Shaping a minibinder against a BFN domain-containing protein

A tyrosine sits on one of this target's helices, offering a broad aromatic ring amid a largely hydrophobic site bordered by charged side chains. The target is a BFN domain-containing protein from Bacillota, possibly just one domain of it, and the binder is a 65-residue minibinder. All structures and binding effects here are computed, not measured.

Target sequence: MRISLLSIEGKTYPLVFSLNAAEQIEDEYIPVTKMVDCLLEPEKFKKNSISLVKDIVYIMICEGIRYCTRKEIKQQDGKELILDIPDKESLYEDIGYEDSGILTEAMYSTLVKSKKKESTTK

Starting binder: SIMEKKMKIAKFIMYFILELAKILLEEKGIDEQTYRDIKKELEENEDDMEETIEEVLEILREEAN

The two are predicted to dock like this:
Amino acid sequence: MRISLLSIEGKTYPLVFSLNAAEQIEDEYIPVTKMVDCLLEPEKFKKNSISLVKDIVYIMICEGIRYCTRKEIKQQDGKELILDIPDKESLYEDIGYEDSGILTEAMYSTLVKSKKKESTTK
Amino acid sequence: SIMEKKMKIAKFIMYFILELAKILLEEKGIDEQTYRDIKKELEENEDDMEETIEEVLEILREEAN
Repeated sequence: MRISLLSIEGKTYPLVFSLNAAEQIEDEYIPVTKMVDCLLEPEKFKKNSISLVKDIVYIMICEGIRYCTRKEIKQQDGKELILDIPDKESLYEDIGYEDSGILTEAMYSTLVKSKKKESTTK
Repeated sequence: SIMEKKMKIAKFIMYFILELAKILLEEKGIDEQTYRDIKKELEENEDDMEETIEEVLEILREEAN
């Protein structure tokens, strides 16, 4: 399983998009429905998108922490990983709309790494 | 199957990311190369956004029953 990293205020979190992450998004129902509503209502999109991004990234962080804890991965790329599940509101306390790019890139990287790639023997 | 659901959820999130990236590109919150990479990833899909939305909504209806 390949992990992505997201650093917030000097703390580095692992991110994974696992089957369990997809199940949590599906079971929570609200993030998918809210995303559809945002896509259908462009005027509200900028206003409502950041909370949805935060929700999805939080799920990916929790799954990343679970994965790294199970596999005993304590560092990646020379950075120590946060392996205690953070409080969501505390995690994002200082993140505003201007940080949406960093969160968006983290989601993208995590989703790409969750896809199977032909890179081993060739 | 569970793996197919994961793939459909991932594709849907990628379309959401593309729409957000369009806005962020105009506001210089994401660079142009990252936007092009996201767009290229989605162009390899044969489904469009409306079809992807309907597929995800169908998954949610089946789970509710």

That tyrosine is target Y108, and both binder helices lean on it at the outset. Helix 1 makes most of the contacts, with helix 2 alongside. Each new design modifies the working design, the best so far, and is compared with it. Substitutions always refer to the binder.

Binder D31, in the loop between the helices, lies near the like charge of target E105. What does D31P do to binding?

Result: Predicted binding is reduced, and D31 stays. No reliable bound arrangement emerges. Proline removes the repulsion, but may restrict the backbone in a way the loop cannot accommodate.

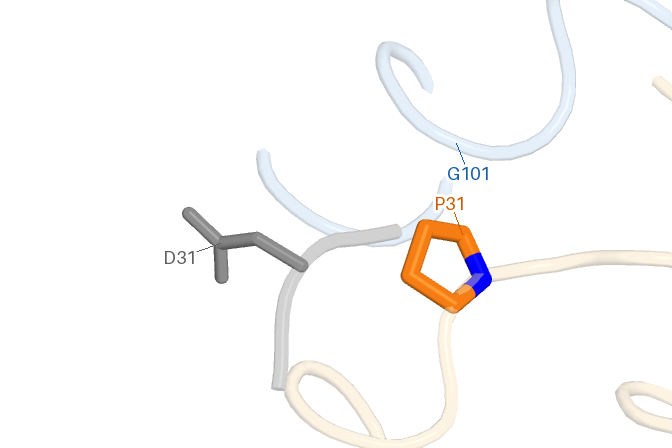
D31P is overlaid on the earlier pose near target G101, with the old side chain gray, the new one orange and target residues blue. Only one of the repeated predictions is pictured each time, with dashes for its possible hydrogen bonds; the text counts only contacts that most of the models share.

M14 on binder helix 1 rests against target Y108 and L111, while D37 on helix 2 has a backbone hydrogen bond with target Y108. How does M14D+D37Y stack up against the working design?

Result: Behind it in predicted binding, so neither is kept. The binder's placement is uncertain. Burying aspartate among hydrophobic side chains is a plausible cost, though D37Y may contribute.

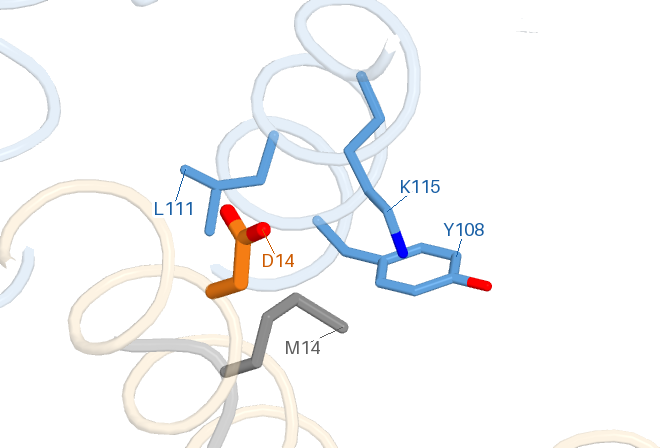
M14D is overlaid on the earlier pose beside target Y108, L111 and K115.

On binder helix 1, E19 lies against target L39 and F45, and A21 has no consistent partner. Does E19M+A21L make the binder stickier?

Result: Yes, it is predicted to be stickier, and both substitutions carry forward. Methionine meets target L39 and P42, while leucine reaches target T104, M107 and Y108. The binder shifts, trading a salt bridge from its K5 to target E26 for one from its K6 to target E23. Removing a charge from an oily patch and filling empty space could both help.

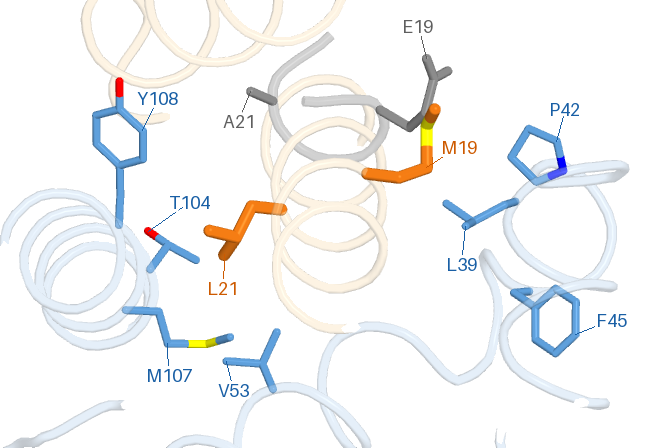
E19M+A21L appears with target L39, P42, F45, T104, M107 and Y108.

Binder I17, midway along helix 1, nestles among target F17, I56, M107 and L111. Does I17F enhance affinity?

Result: No, predicted affinity is greatly diminished, and I17 stays. The complex has no dependable geometry. Phenylalanine is also hydrophobic, but its rigid ring is probably too large for this pocket.

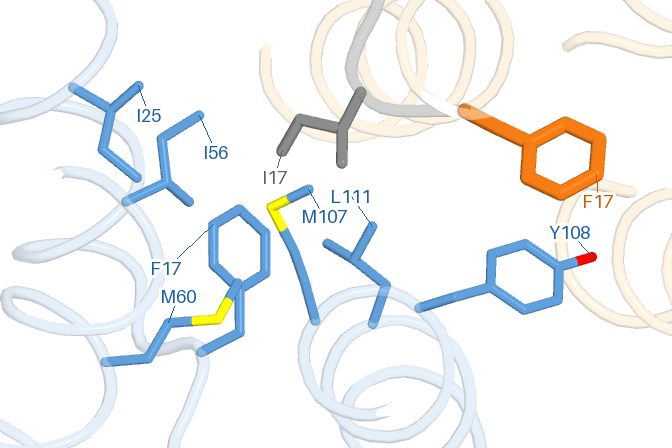
I17F is shown among target F17, I56, M107 and L111.

Binder L21 touches target T104, M107 and Y108. Where does the reversal L21A stand relative to the working design?

Result: Far behind in predicted binding, so leucine remains. The model no longer places the binder with confidence. This design isolates position 21, and suggests that alanine's methyl group is too short to fill the space leucine occupies.

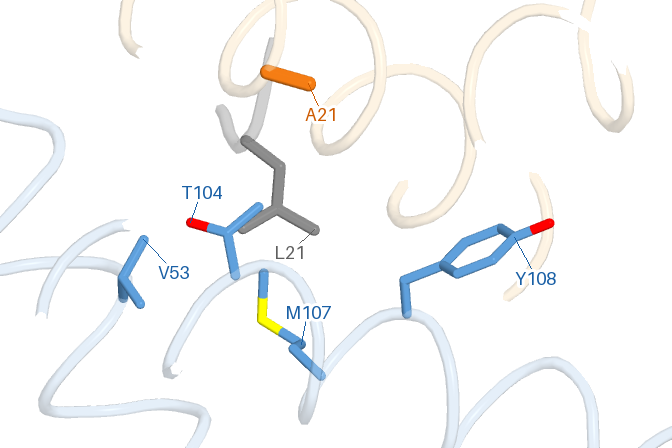
L21A faces target V53, T104, M107 and Y108.

Binder T34, near the start of helix 2, leans on target Y108. What consequence does T34I have?

Result: Modelled binding becomes much weaker, and T34 stays. With no trustworthy pose, the contacts offer no explanation. Threonine's smaller size or its hydroxyl may matter here.

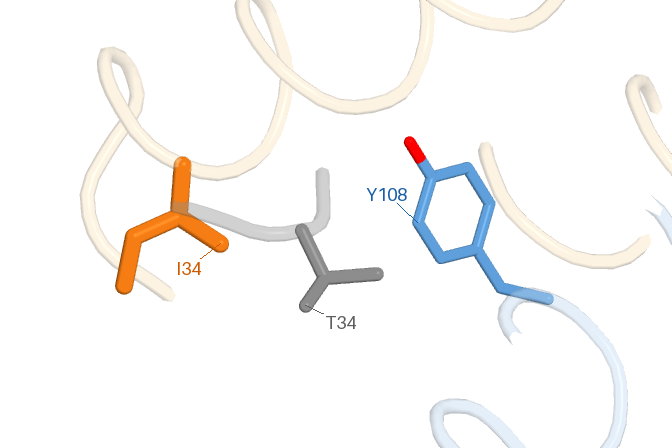
T34I sits beside target Y108.

Binder M19 touches target L39 and P42. On binder helix 2, E32 has no regular contact and E41 forms a salt bridge with target K115. What is the net effect of M19E+E32N+E41Y?

Result: Predicted binding is sharply reduced, and the set is dropped. No clear binding mode appears. Returning a charge to the hydrophobic patch could hurt, as could losing the salt bridge, but the effects cannot be separated.

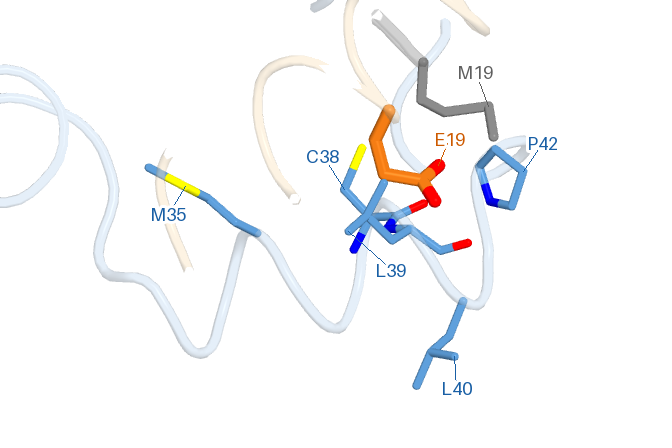
M19E is overlaid on the earlier pose near target L39 and P42.

L57 on binder helix 2 only grazes target V36. How does L57K compare with the working design?

Result: Ahead of it in predicted binding, and lysine is adopted. It settles against target V36. Elsewhere, binder L21 gains target V53 and binder N45 hydrogen bonds to target K115, while some other packing is lost. Lysine may suit this edge because its carbon chain can touch valine while its charge stays in water.

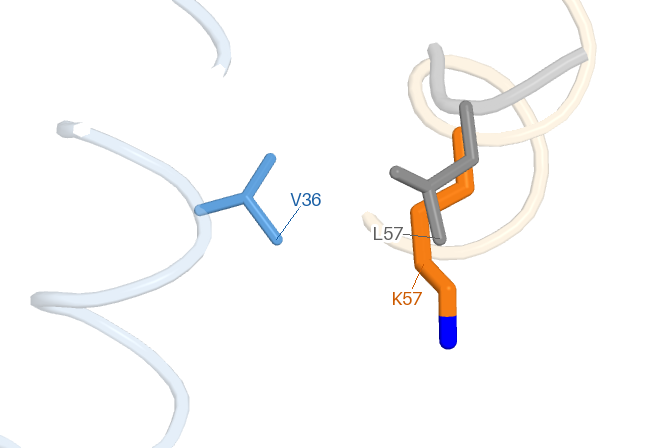
L57K is drawn with target V36.

Binder E27, late in helix 1, brushes target K46. On binder helix 2, I53 touches target L39, and L60 touches target V32 and T33. Does E27Y+I53M+L60H make a stickier binder?

Result: No, it is predicted to be less sticky and is set aside. Tyrosine lies against target K46, and histidine hydrogen bonds to target E26 while touching V32, but methionine finds no lasting contact. The new interactions may not repay the lost hydrophobic packing.

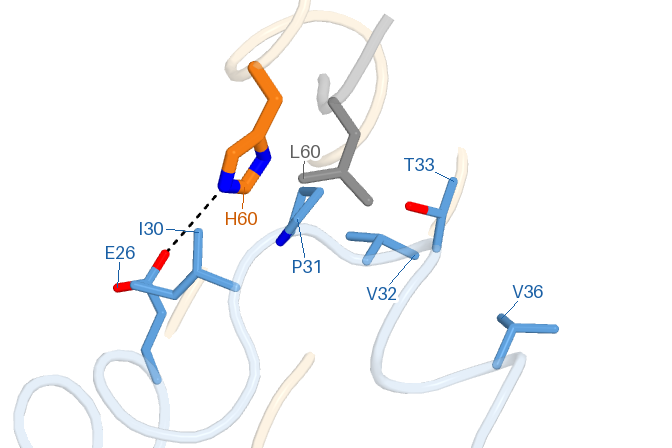
L60H appears with target E26, V32 and T33.

Binder Y15 on helix 1 skims target L39 and K115, binder E27 brushes target K46, and binder L60 rests on target V32 and T33. Does Y15V+E27Y+L60W raise affinity?

Result: No, computed affinity falls steeply, and none is kept. The pose is unresolved. Tryptophan may crowd its neighbors and valine is a poor helix former, but no single cause is established.

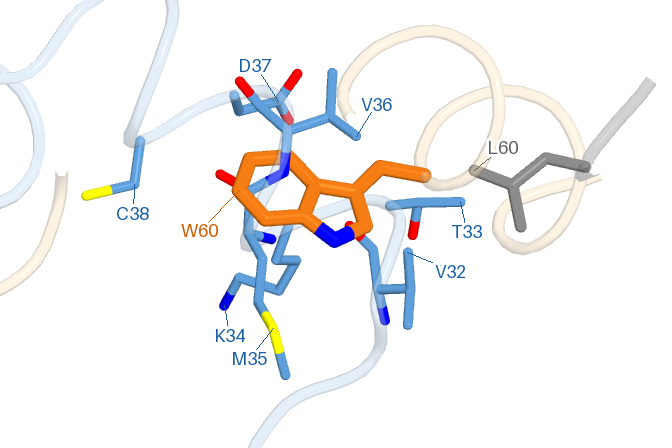
L60W is overlaid on the earlier pose near target V32, T33 and V36.

F12 on binder helix 1 contacts target V32, M35, V36 and L39. The binder's loop residue I30 just reaches target S100 and G101, and its E41 touches target Y108 and pairs with target K115. Where does F12L+I30V+E41Y stand?

Result: Ahead in predicted binding, and all three carry forward. Leucine keeps target V36 and L39, valine has no stable contact, and tyrosine meets target V112 and hydrogen bonds to K115. Binder D48 now forms a salt bridge with that lysine, and binder D31 is no longer close to the charge of target E105. Better packing and charge placement may both contribute. E41Y also belongs to an earlier losing set, which shows how little a group's outcome says about one member.

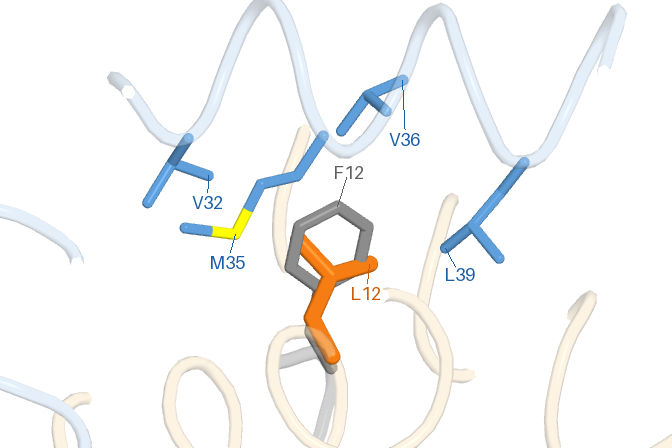
F12L is shown against target V32, M35, V36 and L39.

Binder K57 now makes only glancing contact with target V36 and L40. What does the reversal K57L mean for binding?

Result: Predicted binding becomes far weaker, so lysine stays. The binder moves, placing the leucine against target Y108, and binder T34 loses target T104 and E105. An extra hydrophobic residue here may encourage a different placement that lysine discourages.

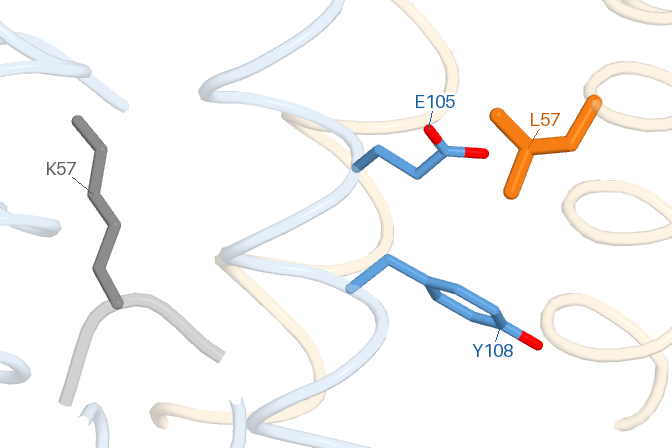
K57L appears near target E105 and Y108, with the old binder overlaid on the new pose.

On binder helix 1, Y15 touches target L39 and hydrogen bonds to target K115, while L20 sits against target L52 and V53. How does Y15R+L20P affect binding?

Result: Predicted binding is greatly reduced, and both are rejected. No convincing complex forms. Proline is the likelier culprit because it interrupts a helix's backbone hydrogen bonds, though arginine is not tested alone.

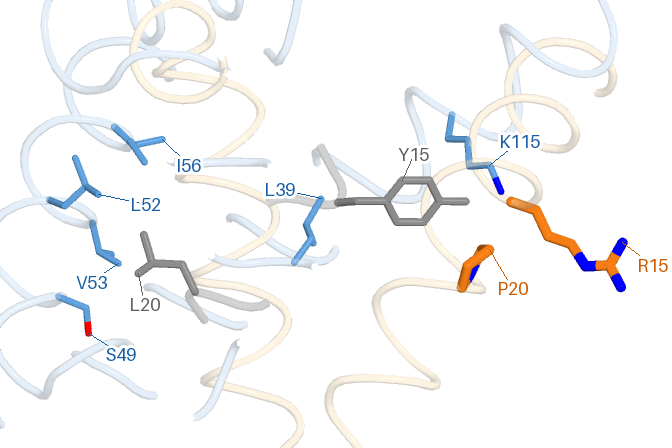
Y15R+L20P is overlaid on the earlier pose with target L39, L52, V53 and K115.

L25 on binder helix 1 rests on target T104. How does L25M measure up?

Result: Roughly level in predicted binding, and the working design keeps leucine. Methionine touches the same threonine, while the hydrogen bond from binder N45 to target K115 disappears. Either medium-sized hydrophobic side chain seems adequate.

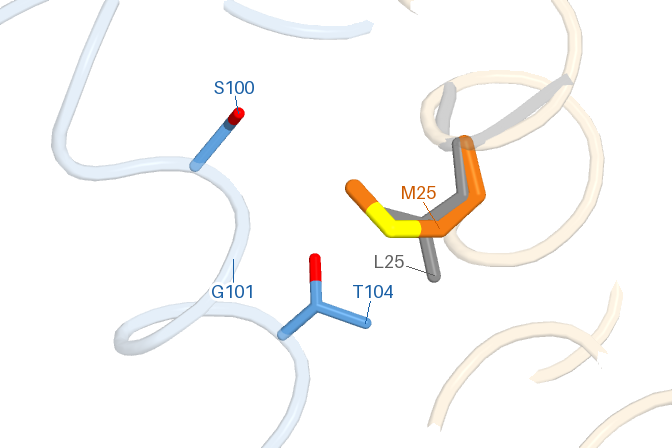
L25M is drawn beside target S100, G101 and T104.

Binder K28, at the end of helix 1, lies against target Y97 and hydrogen bonds to target S100. Does K28L make the binder stickier?

Result: Yes, stickier by prediction, and leucine is kept. It retains contact with target Y97, although the hydrogen bond goes, as does the salt bridge from binder D48 to target K115. Leucine may cover the aromatic ring without the cost of partly burying a charge.

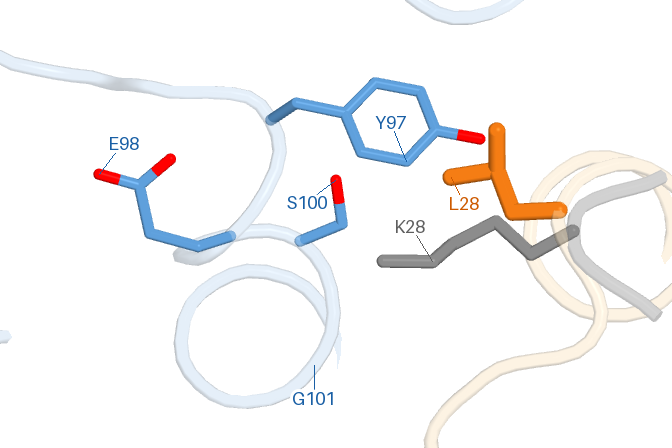
K28L appears with target Y97, E98, S100 and G101.

F16 on binder helix 1 fits among target I30, M35, C38 and L52. Does F16I improve affinity?

Result: No, predicted affinity is diminished, and F16 stays. Isoleucine keeps target I30, M35 and C38 but exchanges L52 for L39, and neighboring binder I17 loses target F17. The shorter, branched side chain probably fills this hollow less well than the ring.

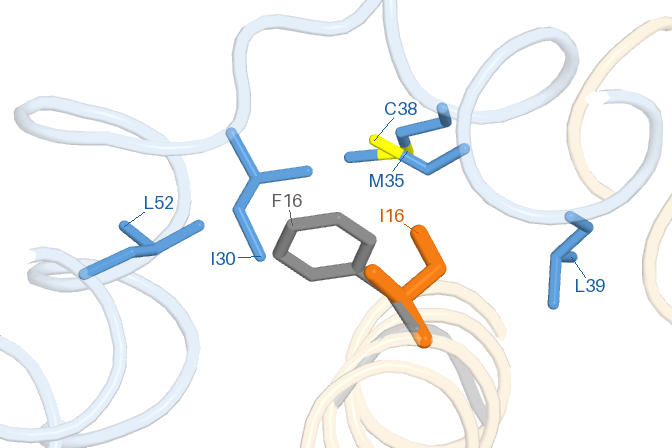
F16I is shown among target I30, M35, C38, L39 and L52.

Along binder helix 1, M19 touches target L39 and P42, L21 touches target V53, T104 and M107, and L24 touches target I50 and V53. Where does M19K+L21Q+L24F rank against the working design?

Result: Far behind in predicted binding, and the set is discarded. The binder shifts, leaving lysine on target L39, phenylalanine on target K46, and glutamine against target S49 with a hydrogen bond to T104. Binder L12 loses target V36 and L39. Polar groups at positions 19 and 21 probably suit these oily surfaces poorly, and the larger ring may add strain.

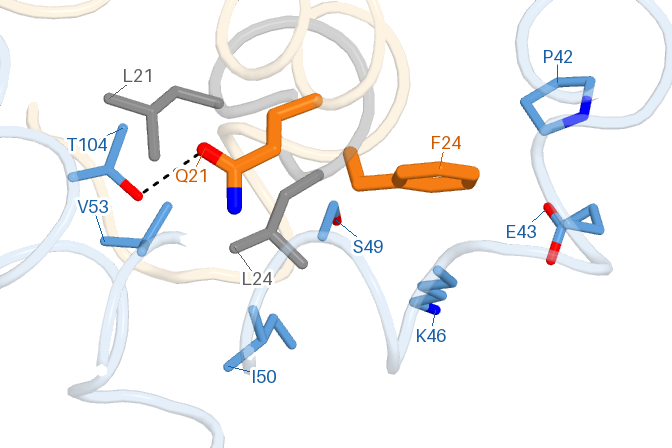
L21Q+L24F appears near target K46, S49, V53 and T104, with the old binder overlaid on the new pose.

The best design overall carries F12L+E19M+A21L+K28L+I30V+E41Y+L57K. It is predicted to bind far better than the starting binder, and its interface is modelled with confidence.

Final binder: SIMEKKMKIAKLIMYFILMLLKILLEELGVDEQTYRDIKKYLEENEDDMEETIEEVKEILREEAN

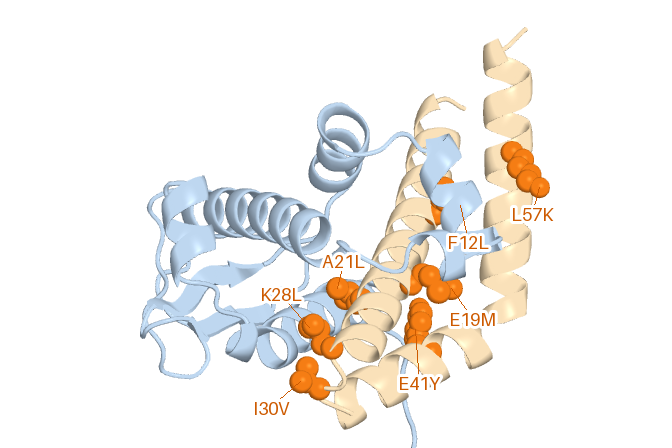
The final complex shows the target in pale blue and the binder in pale orange, with side chains that differ from the start as orange spheres.

The predictions favor an unbroken first helix with a long, closely fitted hydrophobic surface. The clearest preferences in the binder are phenylalanine at 16 against target I30, M35, C38 and L52, isoleucine at 17 against target F17, I56 and L111, and leucine at 21 against target V53, T104 and M107. Leucine is also preferred at 28, beside target Y97, while 25 accepts leucine or methionine. Binder L12, I13, M14, L18, M19, L20 and L24 extend this surface, though none is tested alone.

On binder helix 2, the predictions favor threonine at 34 and lysine at 57 over the hydrophobic alternatives tried. Binder D37 and I38 cover target Y108, and binder Y41 and I53 add packing on target V112 and L39 respectively. The modelled results argue against proline in helix 1 or at loop position 31, charged or polar groups in the hydrophobic core of the interface, a ring at 17, and smaller side chains at 16 or 21.